Engineer: The target is a Chloroflexota protein containing a pyridoxamine 5'-phosphate oxidase N-terminal domain, and the design is a 90-residue minibinder.

Target sequence: MTFEADSDAPADFAAAIPPEFSAFLAEPRNAILSVARAEGRPPHATPVWFVYSDGIFRISITRNRVKFRLVERRPQVSLVVDDATGFRTLMVEGSATFSDGDTDLVLLAKELRAKHRPGAPTASDIEILRGLRAEGRVVLTVTPGRVLSWSR

Starting binder: SEEEKRKAKSKRLYSEASKSETPRQAVKAGIKFFKKMGLPEKEKQFLALVKKLDLDDEDSLDDILTFVENVDIEVTGDSDANPAWVREAN

The predicted pose of the binder on its target:
């Protein structure tokens, strides 16, 4: 791997994901979501399913899990997406926001299922939404701010 | 089944605990969780953690709730990482 940012003023890493990573992000794979905790504590890092589209990542989480509280307090997060070979890696630093509109929730659930479980039975939007509300689901949107990527 | 009832009980009690707004509220909710779930060894470990925390520091809330959350995940096998409908098999 060669870094091009060893000059005296690197443009620093891209603010957007390189277009050649679109297929990589469309494949059913985990991201590792890392969220800051209070000083002196290790970050909270967990695997998540995600959808990448329109320059942003969307992730379904629930309000009652600790990662929701952590992001509310410290919305600067990181995501790492790699393949099992180590030949392709994407590291993203970004800012997180939440939404819980009916359309946003249902759309994300459908996209996650299509990505990770193709061919599974469908349900009506109303049935899907009822379950998402019962679980306390929100959409976590991560907008990239700094991106490092490599492929071999 | 009895296993399914126990998991549902754990999720309900954890959901109650997750509504805590202060470290002291979370300690009380955690003690209730462990007593009602019949987990005295976990309660002992929990109280040992609490003794090391500053309950006037709002960041301690996250430490307390993380402990309770981890026990819920151990009992249920489910961290709610994906919506139930997304996870379902055919």
């Amino acid at each position: 791997m060669t870094f091009e940012a060893d000059s005296d003023a690197p443009a620093d890493f891209a603010a957007a994901i390189p277009p050649e990573f679109s297929a990589f992000l469309a494949e059913p794979r985990n991201a590792i979501l890392s969220v800051a905790r209070a000083e002196g504590r290790p970050p909270h890092a967990t695997p998540v399913w995600f959808v990448y589209s329109d320059g942003i990542f969307r992730i379904s989480i629930t309000r009652n899990r600790v990662k929701f509280r952590l992001v509310e307090r410290r919305p600067q997060v990181s995501l790492v997406v790699d393949d099992a070979t180590g030949f392709r890696t994407l590291m993203v630093e970004g800012s997180a926001t939440f939404s819980d509109g009916d359309t946003d929730l249902v759309l994300l659930a459908k996209e996650l299922r299509a990505k990770h479980r193709p061919g599974a039975p469908t349900a009506s939007d109303i049935e899907i939404l009822r379950g998402l509300r019962a679980e306390g689901r929100v959409v976590l949107t991560v907008t990239p701010g700094r991106v490092l990527s490599w492929s071999r | 089944s009895e296993e399914e009832k126990r998991k549902a009980k754990s999720k309900r009690l954890y959901s109650e605990a997750s509504k805590s707004e202060t470290p002291r509220q979370a300690v009380k909710a955690g003690i209730k969780f462990f007593k009602k779930m019949g987990l005295p060894e976990k309660e002992k470990q929990f109280l040992a953690l609490v003794k090391k925390l500053d309950l006037d520091d709002e960041d301690s809330l996250d430490d307390i709730l993380t402990f309770v959350e981890n026990v819920d995940i151990e009992v249920t096998g489910d961290s709610d990482a994906n919506p139930a409908w997304v996870r379902e098999a055919n």

What does the site look like?

Analyst: It is rich in arginine, including target R37, R41, R65, R73 and R137, with nonpolar surface at W49, A109, L112 and L132. The structures and affinity outcomes here are all predictions, with no experimental measurements behind them.

Engineer: Each candidate is compared with the current lead, initially the starting binder. What does S18N/A84S do?

Analyst: It is expected to reduce affinity. In helix 1, N18 adds hydrogen bonds to target R69, while loop residue S84 still bonds to target E135. Elsewhere, binder Y14 and D72 lose contacts with target R65, which may outweigh the gains.

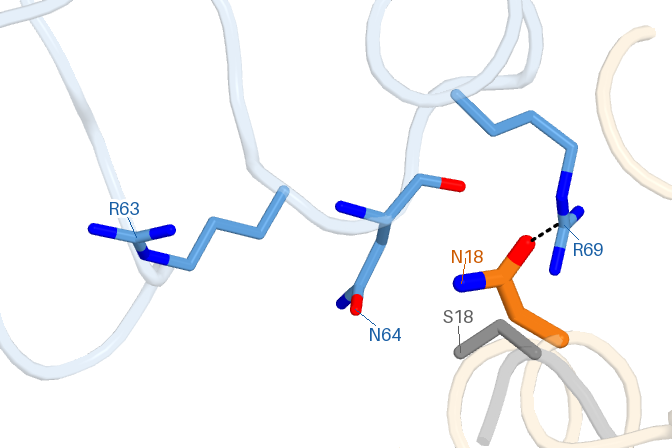
S18N near target R63, N64 and R69, with the old side chain gray, the new one orange and target residues blue. Each close-up shows one of several predicted models, with close polar atoms joined by dashes; the text goes by what most predictions agree on, which may be fewer bonds.

Engineer: And E58R/E69L, in helix 4?

Analyst: That pair is expected to reduce affinity sharply. Leucine stays against target R65 but cannot make glutamate's hydrogen bond to the target V66 backbone. Binder R58 finds no stable partner and brings positive charge toward a basic surface. Either could be responsible.

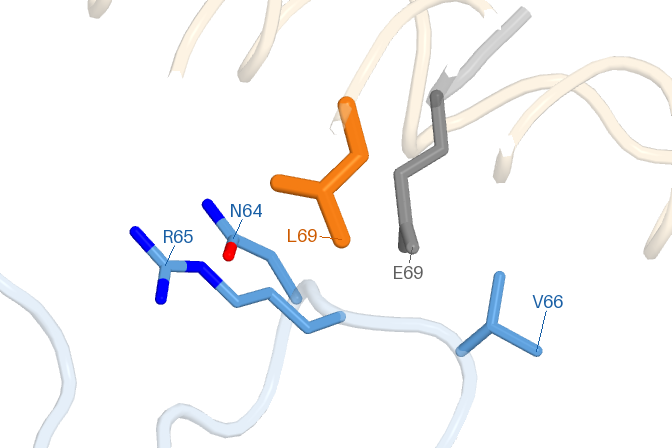
E69L beside target N64, R65 and V66.

Engineer: How does D62E/E88K fare?

Analyst: It is expected to enhance affinity and becomes the current lead. On helix 4, E62 keeps the contacts with target L70 and R73 and adds a salt bridge to R37, plausibly through its longer reach. Loop position 88 only grazes the target either way, though neither change is tested alone.

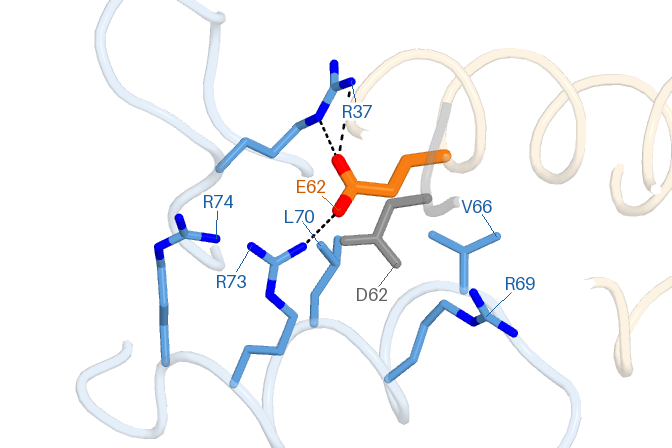
D62E among target R37, L70 and R73.

Engineer: What about S79V/W85Q, in the C-terminal loop?

Analyst: A large reduction in affinity is expected. Binder W85 lies against target A109, L112, R113, L132 and E135, whereas glutamine merely brushes E135. Losing that broad contact probably matters, but position 79 also gives up its backbone hydrogen bond to target R137.

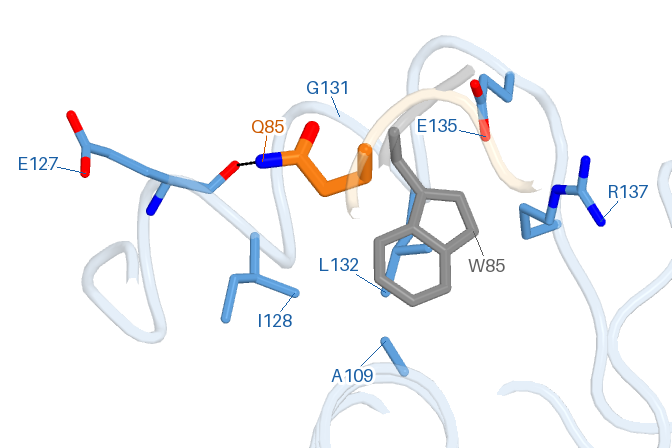
W85Q near target A109, L132 and E135.

Engineer: Back in helix 4, L61A/E62N?

Analyst: Predicted affinity is about unchanged, so the current lead stays. Binder L61 has little contact to lose. Neutral N62 drops the salt bridges to target R37 and R73 and settles against V66. Binder D59 shifts its bridging from target R73 to R37 and R41, perhaps compensating.

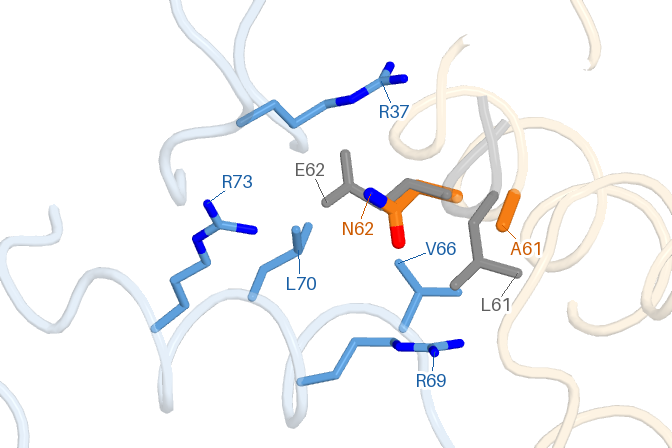
L61A/E62N with target R37, V66, R69 and R73.

Engineer: What comes of L65F/D80M?

Analyst: These changes are expected to reduce affinity. Helix 4's F65 gains contact with target R69, and loop residue M80 rests on target P47, V48 and W49. That apparently fails to replace aspartate's salt bridges to target K67 and R137 and its backbone pairing with W49.

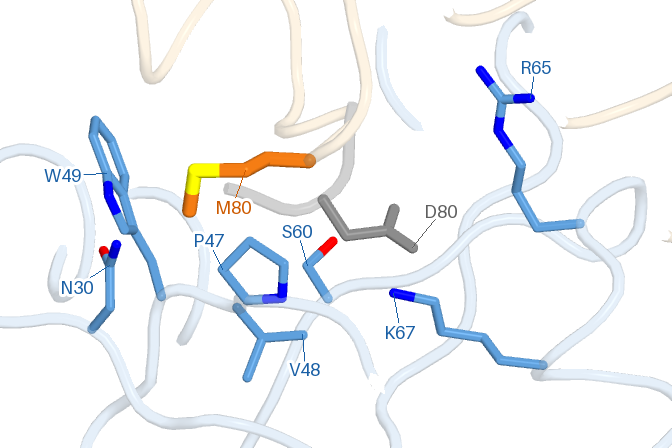
D80M beside target P47, V48, W49 and K67.

Engineer: And Y14Q/D57Q?

Analyst: Expected affinity falls. In helix 1, Q14 preserves the hydrogen bond to the target N64 backbone but lacks the ring's packing against N64 and R65. Loop residue 57 loses its salt bridge to target R41. Both losses may contribute.

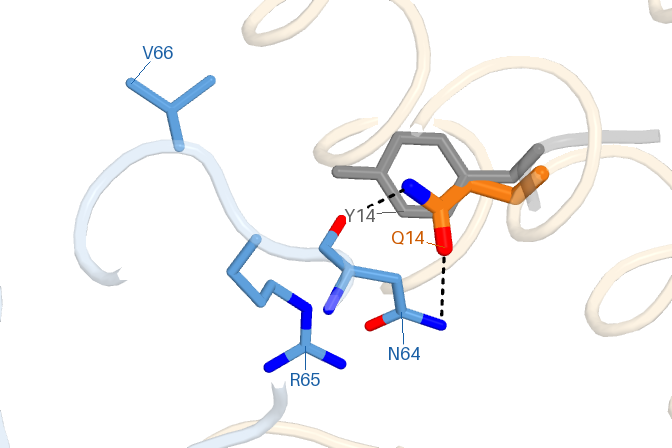
Y14Q with target N64, R65 and V66.

Engineer: What happens with S18L/E69M?

Analyst: This candidate is expected to reduce affinity greatly. It cannot be placed reliably on the target, so its contacts are unknown. In the current lead, binder S18 sits against target N64, and binder E69 hydrogen-bonds to the target V66 backbone. Nonpolar replacements may suit that polar patch poorly.

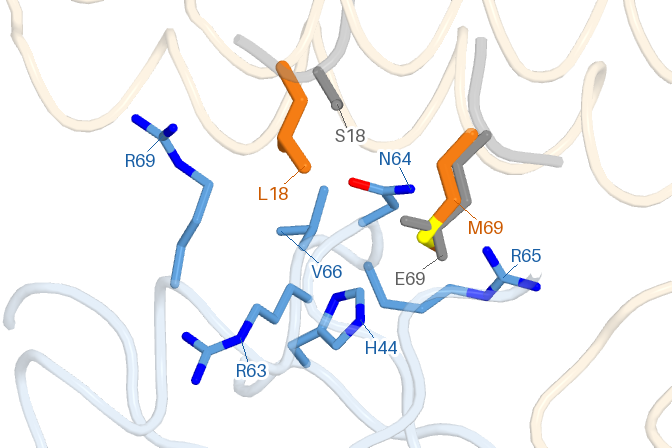
S18L/E69M with target N64, R65, V66 and R69.

Engineer: How about L61V/R87Q?

Analyst: The pair is expected to enhance affinity and is carried forward into the current lead. Local contacts hardly explain it: helix position 61 still only skims target R69, and loop position 87 loses a faint contact with target R117. Removing a positive charge may help, and binder D78 and D80 gain salt bridges to target R65.

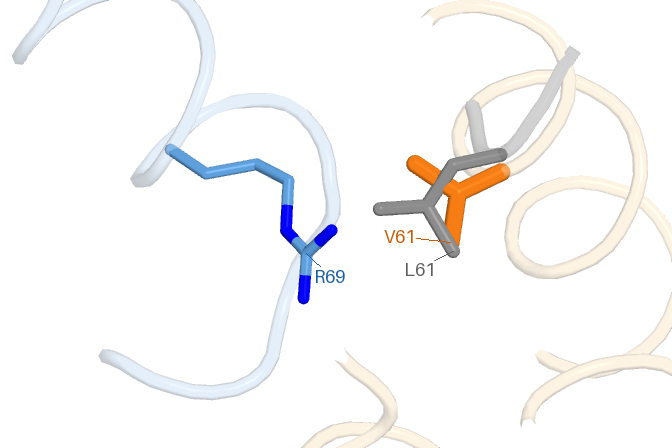
L61V beside target R69.

Engineer: What does E4K/W85H give?

Analyst: It is expected to leave affinity much the same and is not kept. Position 4, in helix 1, has no lasting target contact. H85 loses target L112 and R113 but retains A109, L132, E135 and R137 and hydrogen-bonds to target S60. That polar bond may offset the smaller ring.

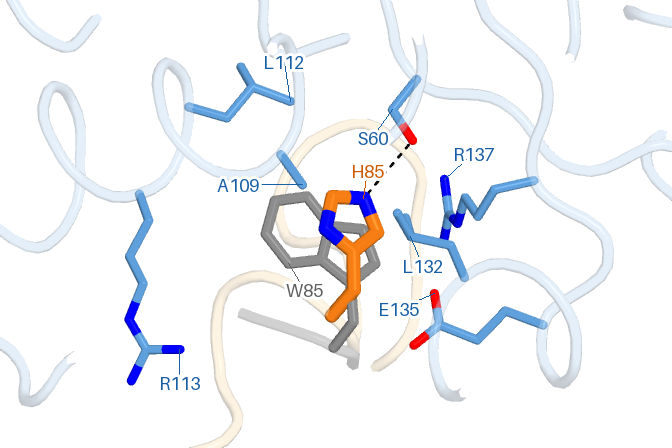
W85H among target S60, A109, L132 and E135.

Engineer: And D59L/S79D?

Analyst: Affinity is predicted to drop steeply. On helix 4, D59 leans on target R41 and pairs with R73, while leucine holds neither. Binder D57 and E62 also lose salt bridges, suggesting a wider loosening of this acidic stretch. Loop position 79 remains marginal.

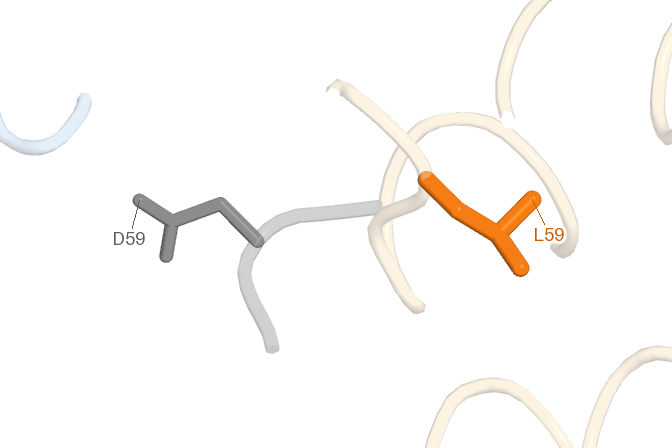
D59L, with the old binder laid onto the new pose and no target residue close enough to draw.

Engineer: What is the outcome for T66E/D78Y?

Analyst: It is expected to reduce affinity. Helix 4's E66 gains bonds to target R37 and H44, but binder E62 loses its hold on that arginine. In the loop, Y78 keeps the backbone bond to target R65 while forfeiting salt bridges to R65 and R137, a likely cost.

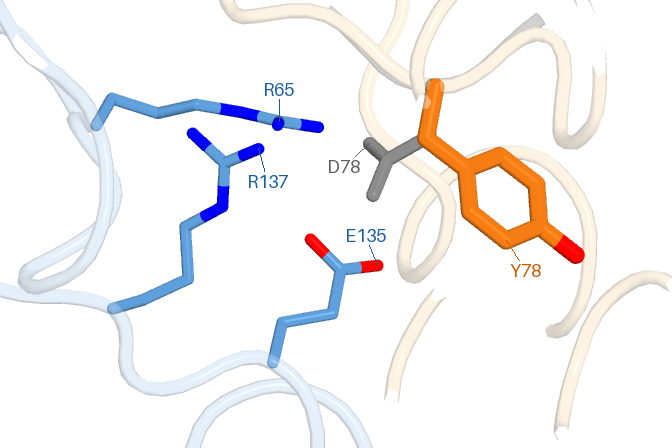
D78Y near target R65, E135 and R137.

Engineer: How does S18K/S60N compare?

Analyst: Predicted affinity is far lower. K18 hydrogen-bonds to the backbone of target N64 and R65, replacing a bond to R69, and helix 4's N60 bonds to target R41. These contacts do not explain the drop, though lysine near target arginines could be unfavorable.

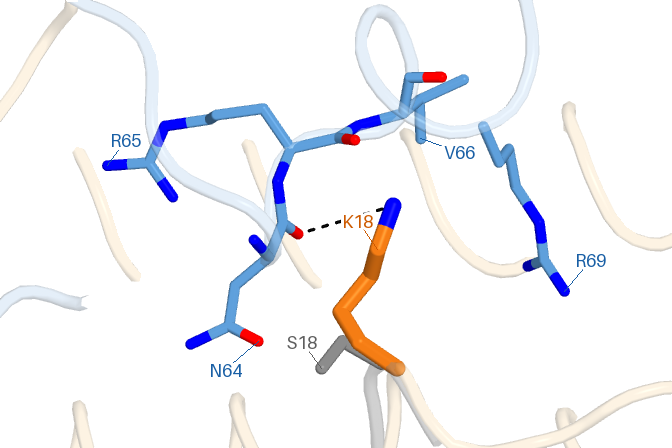
S18K with target N64, R65 and R69.

Engineer: In the loop again, D80P/W85F?

Analyst: Together they are expected to reduce affinity. Proline has neither a charge nor a backbone NH, and position 80 loses its salt bridges and its pairing with target W49. F85, though aromatic, only brushes target L132 and E135. The two effects cannot be separated.

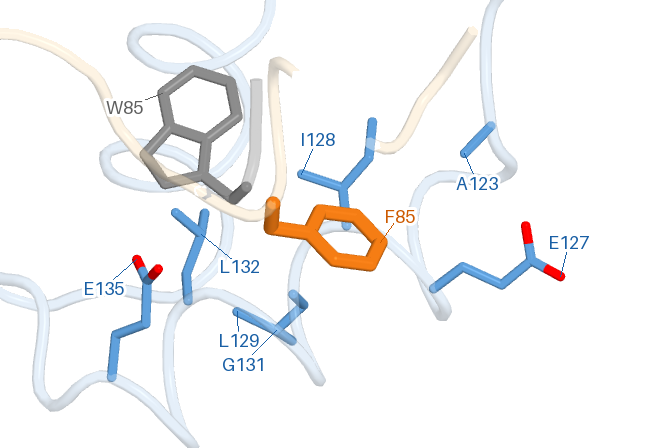
W85F near target I128, L132 and E135.

Engineer: What about E69T/D80K?

Analyst: That is expected to reduce affinity severely, and no trustworthy bound arrangement emerges. It removes the acid that bonds to the target V66 backbone and reverses the charge facing target R65, K67 and R137, so repulsion is a plausible contributor.

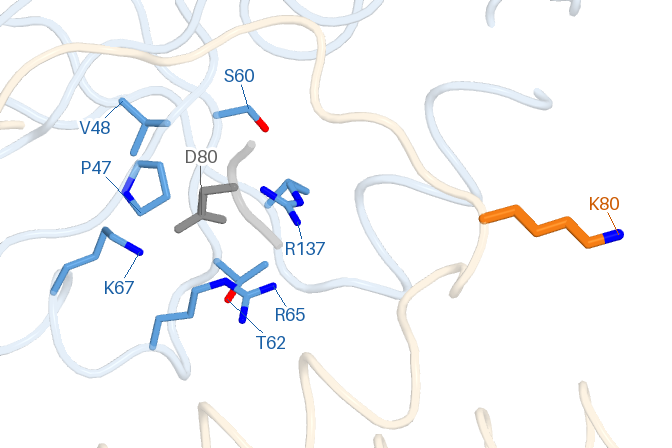
D80K laid onto the earlier design's pose, near target R65, K67 and R137.

Engineer: And S79G/P83W?

Analyst: Little change in affinity is expected, and the current lead stands. Position 79 stays peripheral. Where proline contacts target W49, W83 also reaches target S60, A109, L112, L132, E135 and R137. However, binder D78, A81 and N82 lose polar bonds, possibly cancelling the gain.

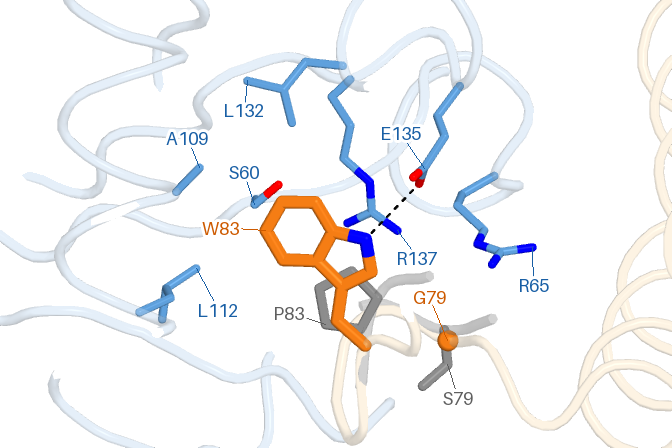
S79G/P83W with target S60, R65, L112 and R137.

Engineer: What does D63Y/P83Y do?

Analyst: It is expected to reduce affinity substantially. Y83 broadens the loop's contact to target S60, L112 and R137. On helix 4, Y63 rests against target R37 but loses aspartate's salt bridges to R37 and R41. Since the previous candidate tolerates a large ring at 83, the lost acid is the likelier cause, though unproven.

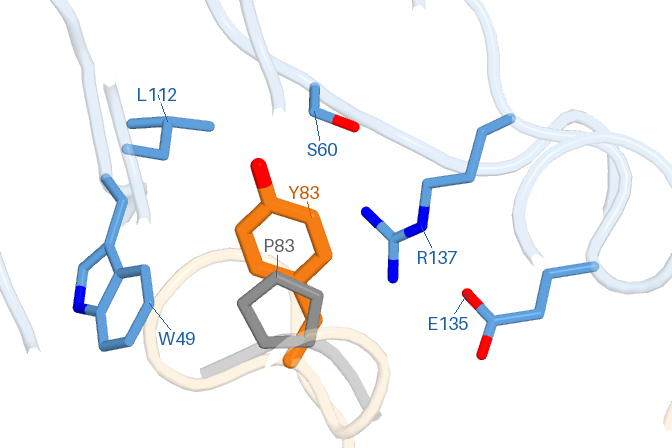
P83Y among target W49, S60, L112 and R137.

Engineer: Which design comes out best overall?

Analyst: The one carrying L61V/D62E/R87Q/E88K. Together these changes are expected to enhance affinity over the start, and the interface is modelled with confidence.

Final binder: SEEEKRKAKSKRLYSEASKSETPRQAVKAGIKFFKKMGLPEKEKQFLALVKKLDLDDEDSVEDILTFVENVDIEVTGDSDANPAWVQKAN

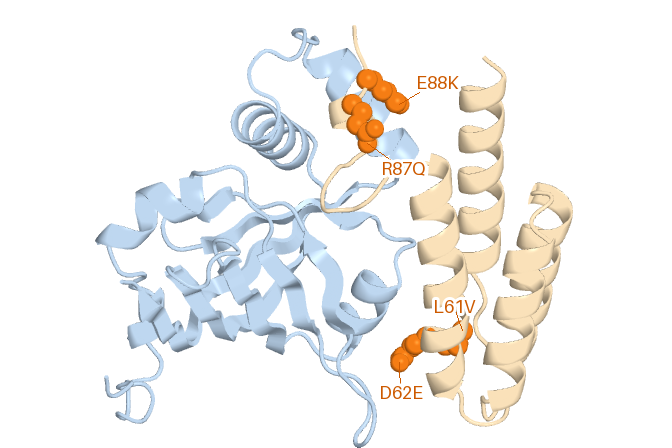
The final complex, with the target pale blue, the binder pale orange and side chains that differ from the start as orange spheres.

Engineer: So what does this target want from a binder?

Analyst: The predictions favor acids facing its basic residues: binder D57, D59, E62 and D63 toward target R37, R41 and R73, and binder D78 and D80 toward target R65, K67 and R137. Position 62 seems more forgiving, accepting asparagine alongside L61A. They also favor keeping binder Y14, a small S18 and an acidic E69 against the target stretch from N64 to V66.

In the binder's loop, they favor backbone bonds from positions 80 and 81 to target W49, and tryptophan at 85 against target A109 and L132, with histidine a comparable alternative. They generally disfavor trading interface acids for nonpolar or aromatic side chains, or putting lysine at 18 or 80. Extra contacts alone do not ensure higher predicted affinity, and because the changes come in pairs, each single-position preference remains an inference.